Interviewer: The target is an AmiR/NasT family two-component response regulator from Streptomonospora nanhaiensis, possibly one domain of it: MAIAAAQRVATLRAGYETRQEIGEAVGIIMERRRLTSDQAFALLRTASNNTNTKLREVARSVALTGELPDV

The starting design is an 80-residue minibinder: MSKEEKAIKAIKEQLSKIPLKDFDDEDDLIGTAQFLALLVLSKFKLSPSDLKFIVNSASEVEDSSKSRLIRKVIEEIASR

This is the structural model for those sequences.
Amino acid sequence: MAIAAAQRVATLRAGYETRQEIGEAVGIIMERRRLTSDQAFALLRTASNNTNTKLREVARSVALTGELPDV
Amino acid sequence: MSKEEKAIKAIKEQLSKIPLKDFDDEDDLIGTAQFLALLVLSKFKLSPSDLKFIVNSASEVEDSSKSRLIRKVIEEIASR
Repeated sequence: MAIAAAQRVATLRAGYETRQEIGEAVGIIMERRRLTSDQAFALLRTASNNTNTKLREVARSVALTGELPDV
Repeated sequence: MSKEEKAIKAIKEQLSKIPLKDFDDEDDLIGTAQFLALLVLSKFKLSPSDLKFIVNSASEVEDSSKSRLIRKVIEEIASR
């Protein structure tokens, strides 16, 4: 009866921390490199691919250290 | 090119370039898809219902199981 609704709530909540960490990293990159949000996200994606590191982990590193990936 | 067409192109580019091998954790996949949806809504000043239509139109990007999951998550957000 409420299973589908509960699954939707769990889905939205499950991604919350990852969404926030990606957004923080995107904001830092936008400011530091004068990029749009699209360009900043593309930088994170490229860095994630180049280092074979999860996107969330690259974003977390940017937020913690303030250092941008070499791309 | 219309605002809607630009949004469809942007979604297709982002979906096709996501390193799907990095999304072995469902939480990371869901969070990335949520961020993409918010980015598209903000950049193109779209309503959630507009995003649902655009995501359905962009479904022709990669036909992988992870790409389908990302599209479903974006559609779920847009249907709110």

Where is the site?

Designer: It is mostly helical, running from target R8 to V26 and from S37 to E57, with a loop at N52 to K54. All structures and outcomes here are computed, and none is confirmed by experiment.

Interviewer: The first step swaps K17A and L39M in the binder. What happens?

Designer: The pair is predicted to stabilize the complex and becomes the parent sequence, the basis for further swaps. The starting design has no reliable placement, but now A17, in the first helix, meets target R45, and M39, in the second, meets target S37 and D38. Removing a lysine near an arginine may relieve repulsion, though neither swap is isolated.

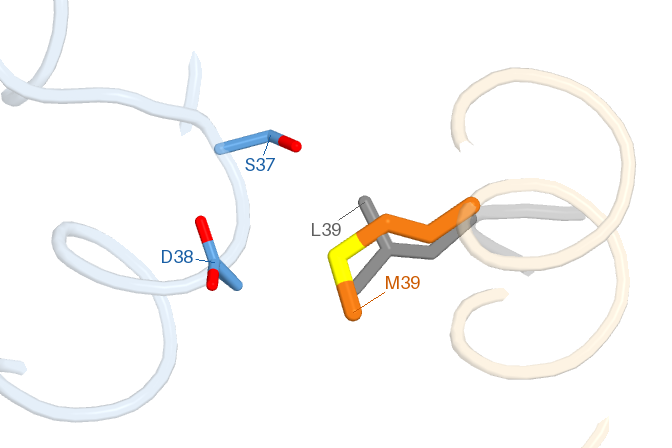
L39M beside target S37 and D38, with the old side chain gray, the new one orange and target residues blue. Each close-up shows one of several predicted models, with close polar atoms joined by dashes; the text follows the consensus of the predictions, so the two can differ.

Interviewer: What about Q34S with M39S?

Designer: The modelled interaction gets much weaker, and the placement becomes uncertain. In the parent sequence, Q34 hydrogen-bonds to target R19, and M39 covers target S37 and D38. Serine is probably too short for either job.

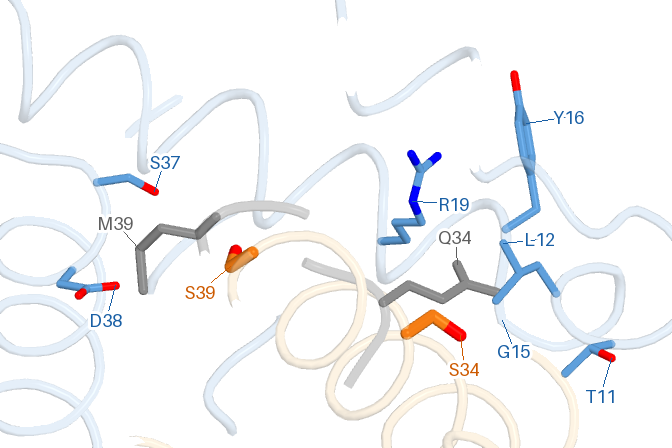
Q34S and M39S with target residues including R19, S37 and D38.

Interviewer: And D28E with I30V, both in the second helix?

Designer: They score about level, so the parent sequence stays. E28 still touches target R56 but loses aspartate's salt bridge to it and hydrogen bond to target T18. V30 loses steady contact with target G15. A new salt bridge from binder D24 to target K54 may compensate.

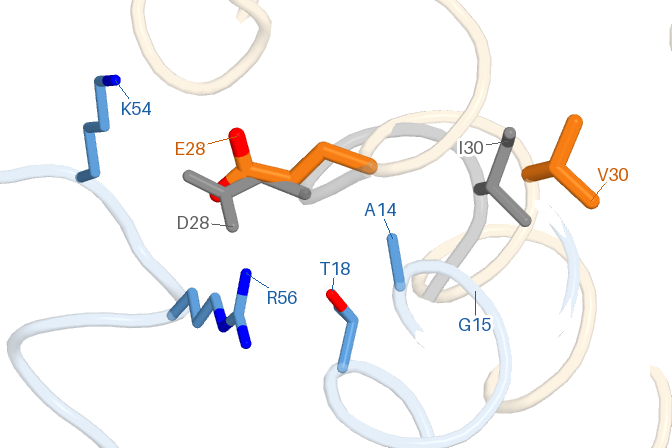
D28E and I30V near target G15, T18 and R56.

Interviewer: How do I18Y, D22E, F35M and M39A fare?

Designer: They score far below the parent sequence, with no dependable binding position. Four contacting residues change at once, including I18, against target F41 and R45, and F35, against target I22, G23, V26 and F41. Disturbing that hydrophobic fit is a plausible cause.

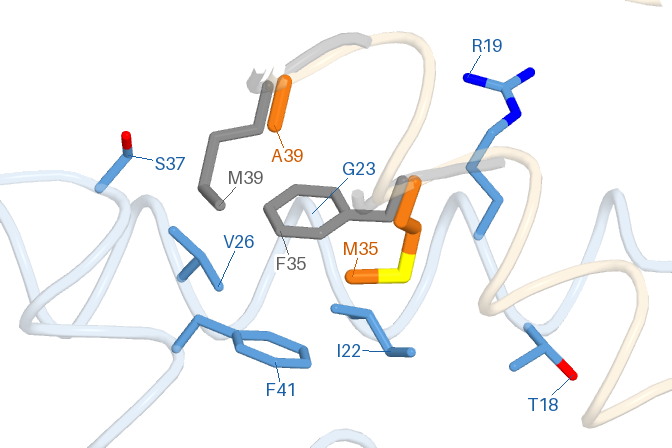
F35M and M39A laid onto the earlier pose, near target I22, V26, S37 and F41.

Interviewer: Next come Q14N and D28I.

Designer: These are predicted to destabilize the complex greatly, leaving its arrangement unresolved. Q14, in the first helix, touches target F41 and hydrogen-bonds to target R45, and asparagine may fall short. Isoleucine cannot reproduce D28's polar bonds to target T18 and R56.

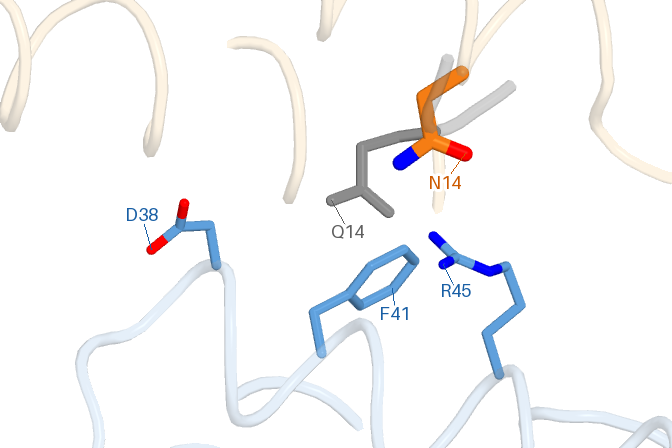
Q14N laid onto the earlier pose, near target D38, F41 and R45.

Interviewer: What do K21Y and L38Y do?

Designer: The modelled interaction is essentially unchanged, and neither is kept. Binder loop residue 21 only grazes the target either way, at N52 as lysine and at N49, N52 and K54 as tyrosine. Binder Y38 rests against target R19, as leucine does.

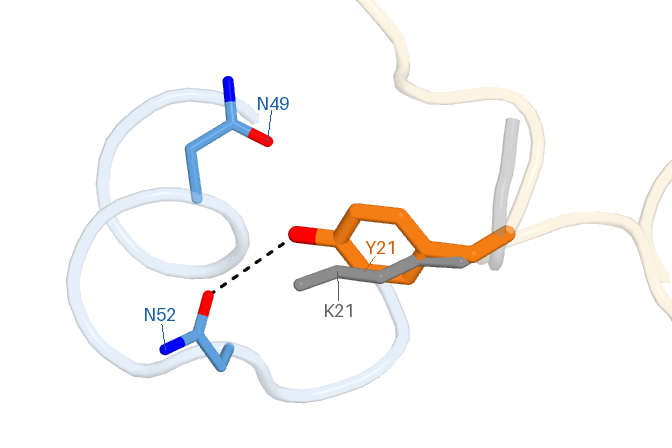
K21Y beside target N49 and N52.

Interviewer: And D22E, I30L, F35Q and E76K?

Designer: The variant scores far below the parent sequence and cannot be placed reliably. Contacts with target S48, K54, G15 and L12 are all at stake. My main suspect is F35Q, which offers a polar amide to a hydrophobic patch, but four swaps share the result.

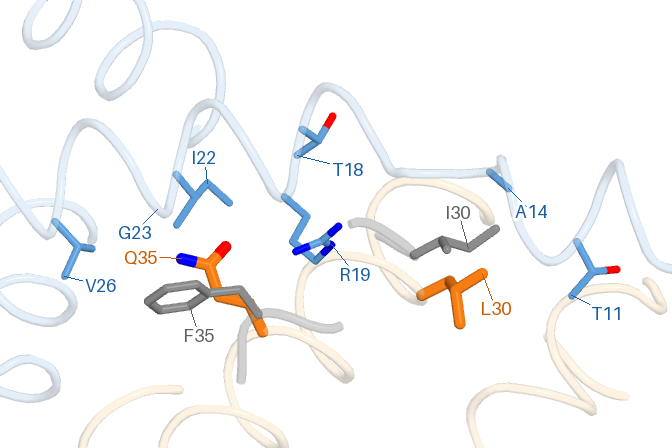
F35Q and I30L laid onto the earlier pose, near target A14, I22, G23 and V26.

Interviewer: How about D25S with G31A?

Designer: The modelled interaction gets far weaker, with no settled position. Binder loop residue D25 only brushes target K54, and G31, in the second helix, lies lightly against target G15, T18 and R19. Even a methyl group might crowd that meeting of helices, or the lost negative charge may matter.

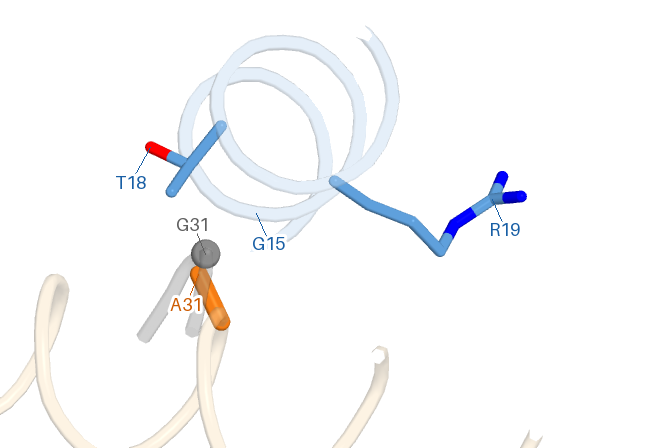
G31A facing target G15, T18 and R19.

Interviewer: What follows from I18L and L38F?

Designer: The prediction hardly moves, and the parent sequence stands. L18 meets target F41 and R45 more loosely than isoleucine, while binder F38 still lies against target R19. Position 38 thus appears to tolerate either aromatic ring tried.

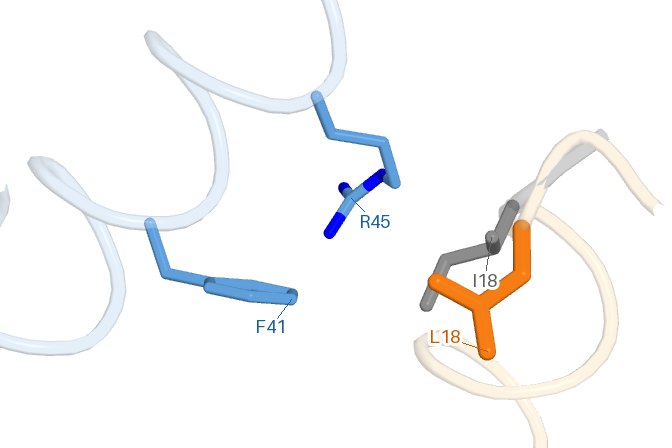
I18L beside target F41 and R45.

Interviewer: Then D27H and K43H?

Designer: Together they are predicted to destabilize the complex, and the placement turns doubtful. D27 only skims target A14, G15 and T18, but K43, also in the second helix, forms a salt bridge with target D38. Histidine, shorter and mostly neutral, would replace that lysine poorly.

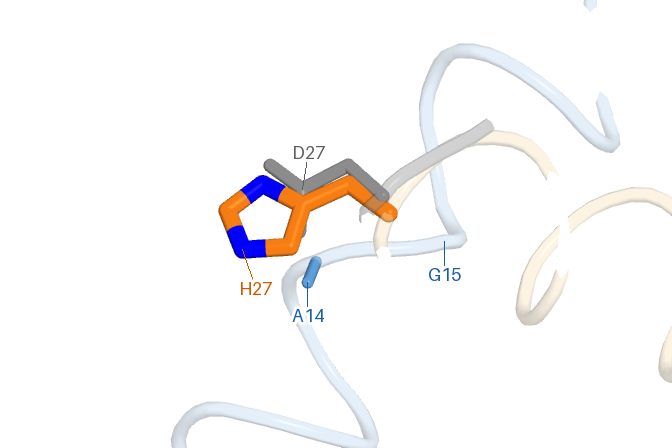
D27H near target A14 and G15.

Interviewer: What of K12L, D22K, D27E and E76A?

Designer: This set scores above the parent sequence and replaces it. Binder K22 trades aspartate's contacts with target S48 and K54 for a hydrogen bond to target N52 and a backbone-to-backbone bond with target L55. E27 rests on target A14, and A76, in the fourth helix, adds target R8 and T11 to its contact with target L12. The binder's own residue 12 has no steady contact before or after. Closer seating at both ends of the site may explain the gain.

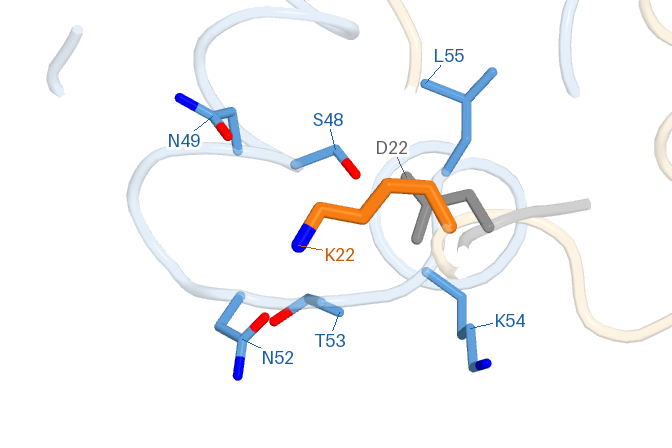
D22K beside target S48, N52, K54 and L55.

Interviewer: And I54A with I77L?

Designer: The modelled interaction gets much stronger, making this the parent sequence. Binder L77 settles against target L12, which isoleucine only brushes, and binder K22 and K72 gain contacts with target N49 and T11, although some contacts elsewhere disappear. Binder position 54, in the third helix, has no steady target contact either way, so any contribution is probably indirect.

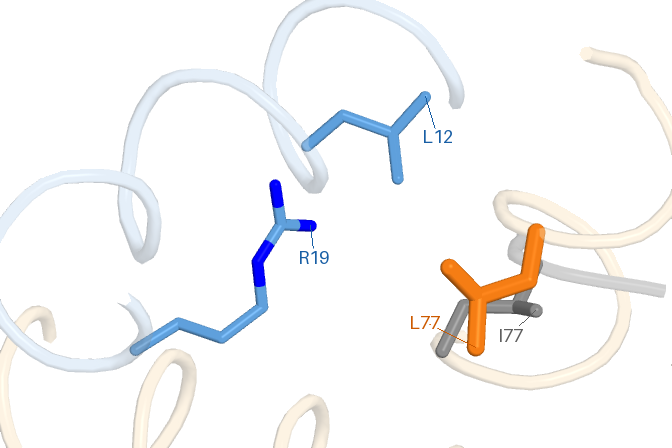
I77L near target L12 and R19.

Interviewer: Where do I18V and R80Q lead?

Designer: They are predicted to stabilize the complex, and both carry forward. V18, in the loop, keeps target F41 and R45 and adds target L55. At the binder's end, Q80 keeps contact with target L12 while removing a positive charge near target R19, which plausibly eases repulsion.

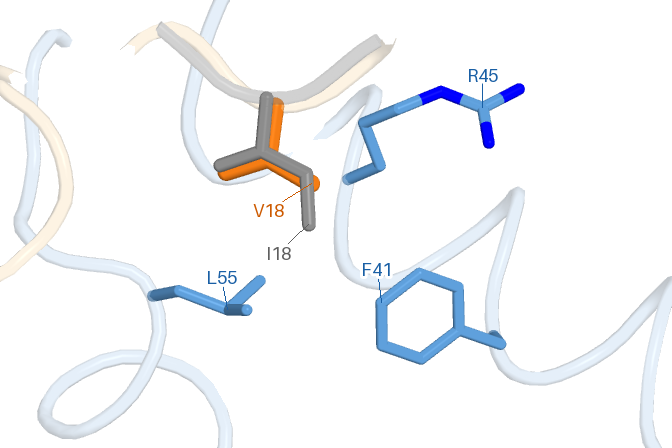
I18V among target F41, R45 and L55.

Interviewer: What about F23A, D28E, I30Y and L77F?

Designer: That combination scores below the parent sequence. E28 leaves target T18 and R56 for K54 and L55, Y30 moves from target G15 to T11 and A14, and A23 loses a faint contact. F77 still touches target L12. The loop also rearranges, with binder K21 losing its backbone bond to target K54, and the new contacts apparently fail to compensate.

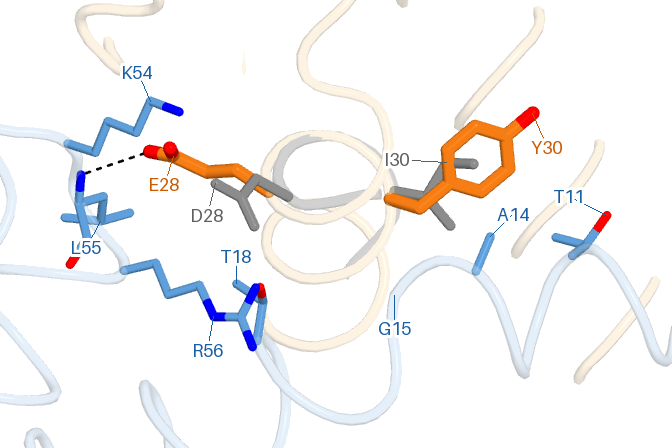
D28E and I30Y near target T11, A14, K54, L55 and R56.

Interviewer: And Q34E with L51K?

Designer: The modelled interaction gets much weaker. Glutamate might seem suited to target R19, yet E34 loses glutamine's hydrogen bonds to both R19 and the target T11 backbone. Unlike the amide, a carboxylate cannot donate a hydrogen bond. Binder position 51 has no steady target contact, but lysine there could disturb the fold.

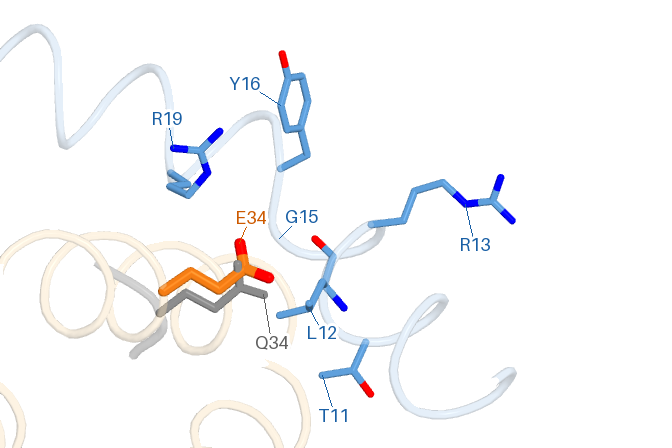
Q34E near target T11, L12, G15 and R19.

Interviewer: How do D28E, I30L, K72H and S79T compare?

Designer: They score far below the parent sequence. E28 again abandons target T18 and R56, L30 shifts from target G15 to T11, and H72 loosens lysine's contact with target T11. Position 79 only grazes target R8 either way. Since D28E also appears in a neutral step, it may not explain this loss alone.

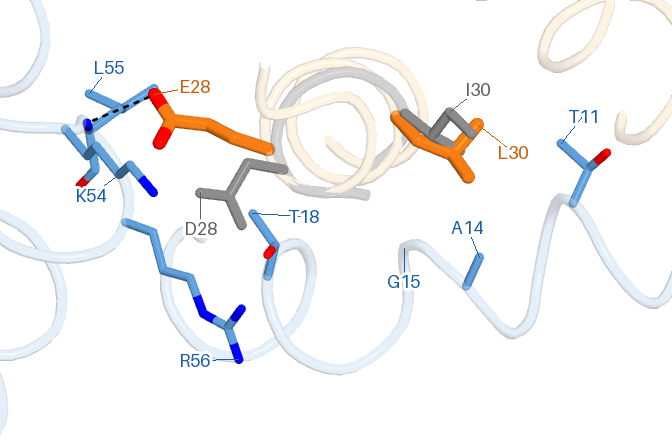
D28E and I30L near target T11, G15, T18, L55 and R56.

Interviewer: What happens with P19L and L36A?

Designer: They are predicted to destabilize the complex sharply, leaving no trustworthy placement. L36, in the second helix, lies against target F41, and alanine would cover less of that ring. Binder P19 just brushes target N49, but its rigidity may shape the loop.

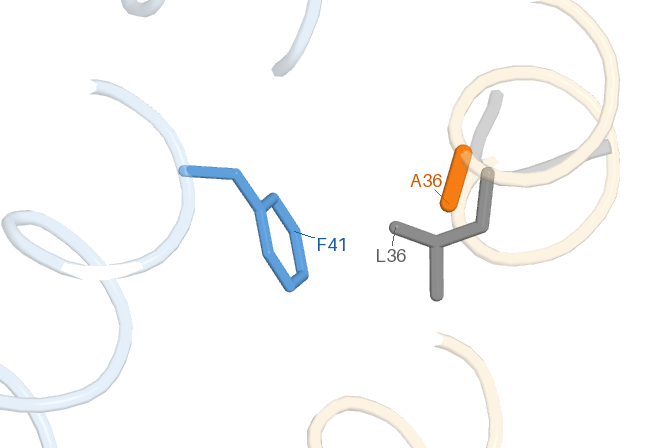
L36A laid onto the earlier pose, beside target F41.

Interviewer: And K22E, D24L, F35R and L36Y?

Designer: The modelled interaction gets far weaker, and the binder's position is unclear. F35R brings charge to the hydrophobic patch, L36Y adds bulk beside target F41, and the other two alter the loop's charges near target N52 and K54. Any could contribute.

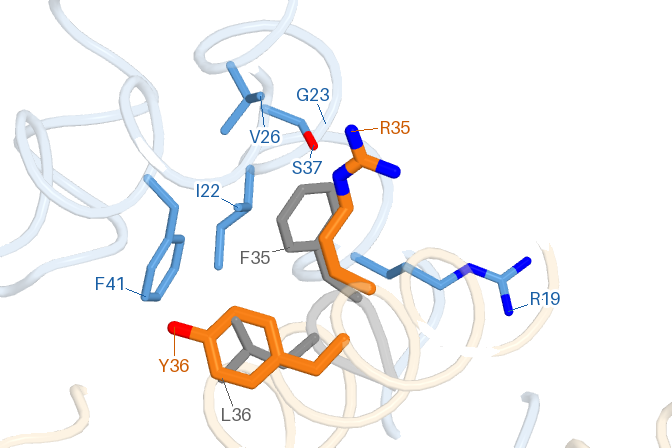
F35R and L36Y laid onto the earlier pose, near target I22, V26 and F41.

Interviewer: What about V18A with K43V?

Designer: This variant scores far below the parent sequence and has no reliable placement. Alanine would fill less of the space among target F41, R45 and L55, and valine cannot keep K43's salt bridge to target D38.

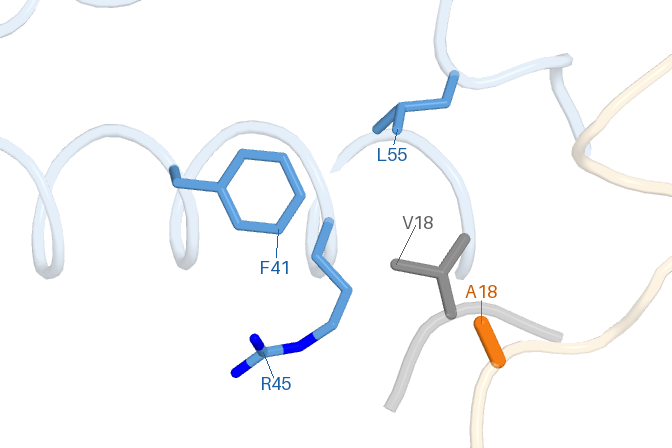
V18A laid onto the earlier pose, near target F41, R45 and L55.

Interviewer: Which design comes out best overall?

Designer: The one completed by I18V and R80Q. It also carries K17A, L39M, K12L, D22K, D27E, E76A, I54A and I77L, and scores far above the start, with a confidently predicted interface: MSKEEKAIKAILEQLSAVPLKKFDDEEDLIGTAQFLALMVLSKFKLSPSDLKFAVNSASEVEDSSKSRLIRKVIEALASQ

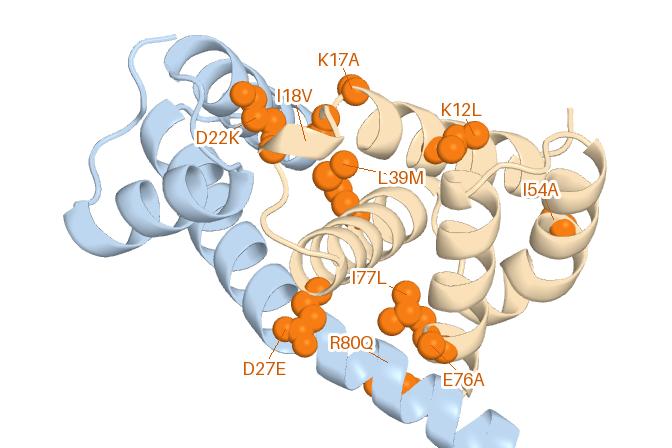
The final complex, with the target pale blue, the binder pale orange and side chains that differ from the start as orange spheres.

Interviewer: So what does this target want from a binder?

Designer: The predictions favor a hydrophobic center, with binder F35 against target I22, G23, V26 and F41, supported by L36, M39 and a branched aliphatic residue at 18. Around it they favor matched polar groups: binder Q34 at target T11 and R19, D28 at target T18 and R56, K43 at target D38, and Q14 at target R45. At the edges, they favor K22 in a loop bonded to the target L55 backbone, and A76 and L77 against target L12.

They disfavor polar or charged residues at 35, an acid at 34 or 22, shrinking 18, 36 or 39 to alanine, and probably enlarging G31 or placing positive charges near target R19 and R45. Every step combines swaps, so these individual preferences remain inferences.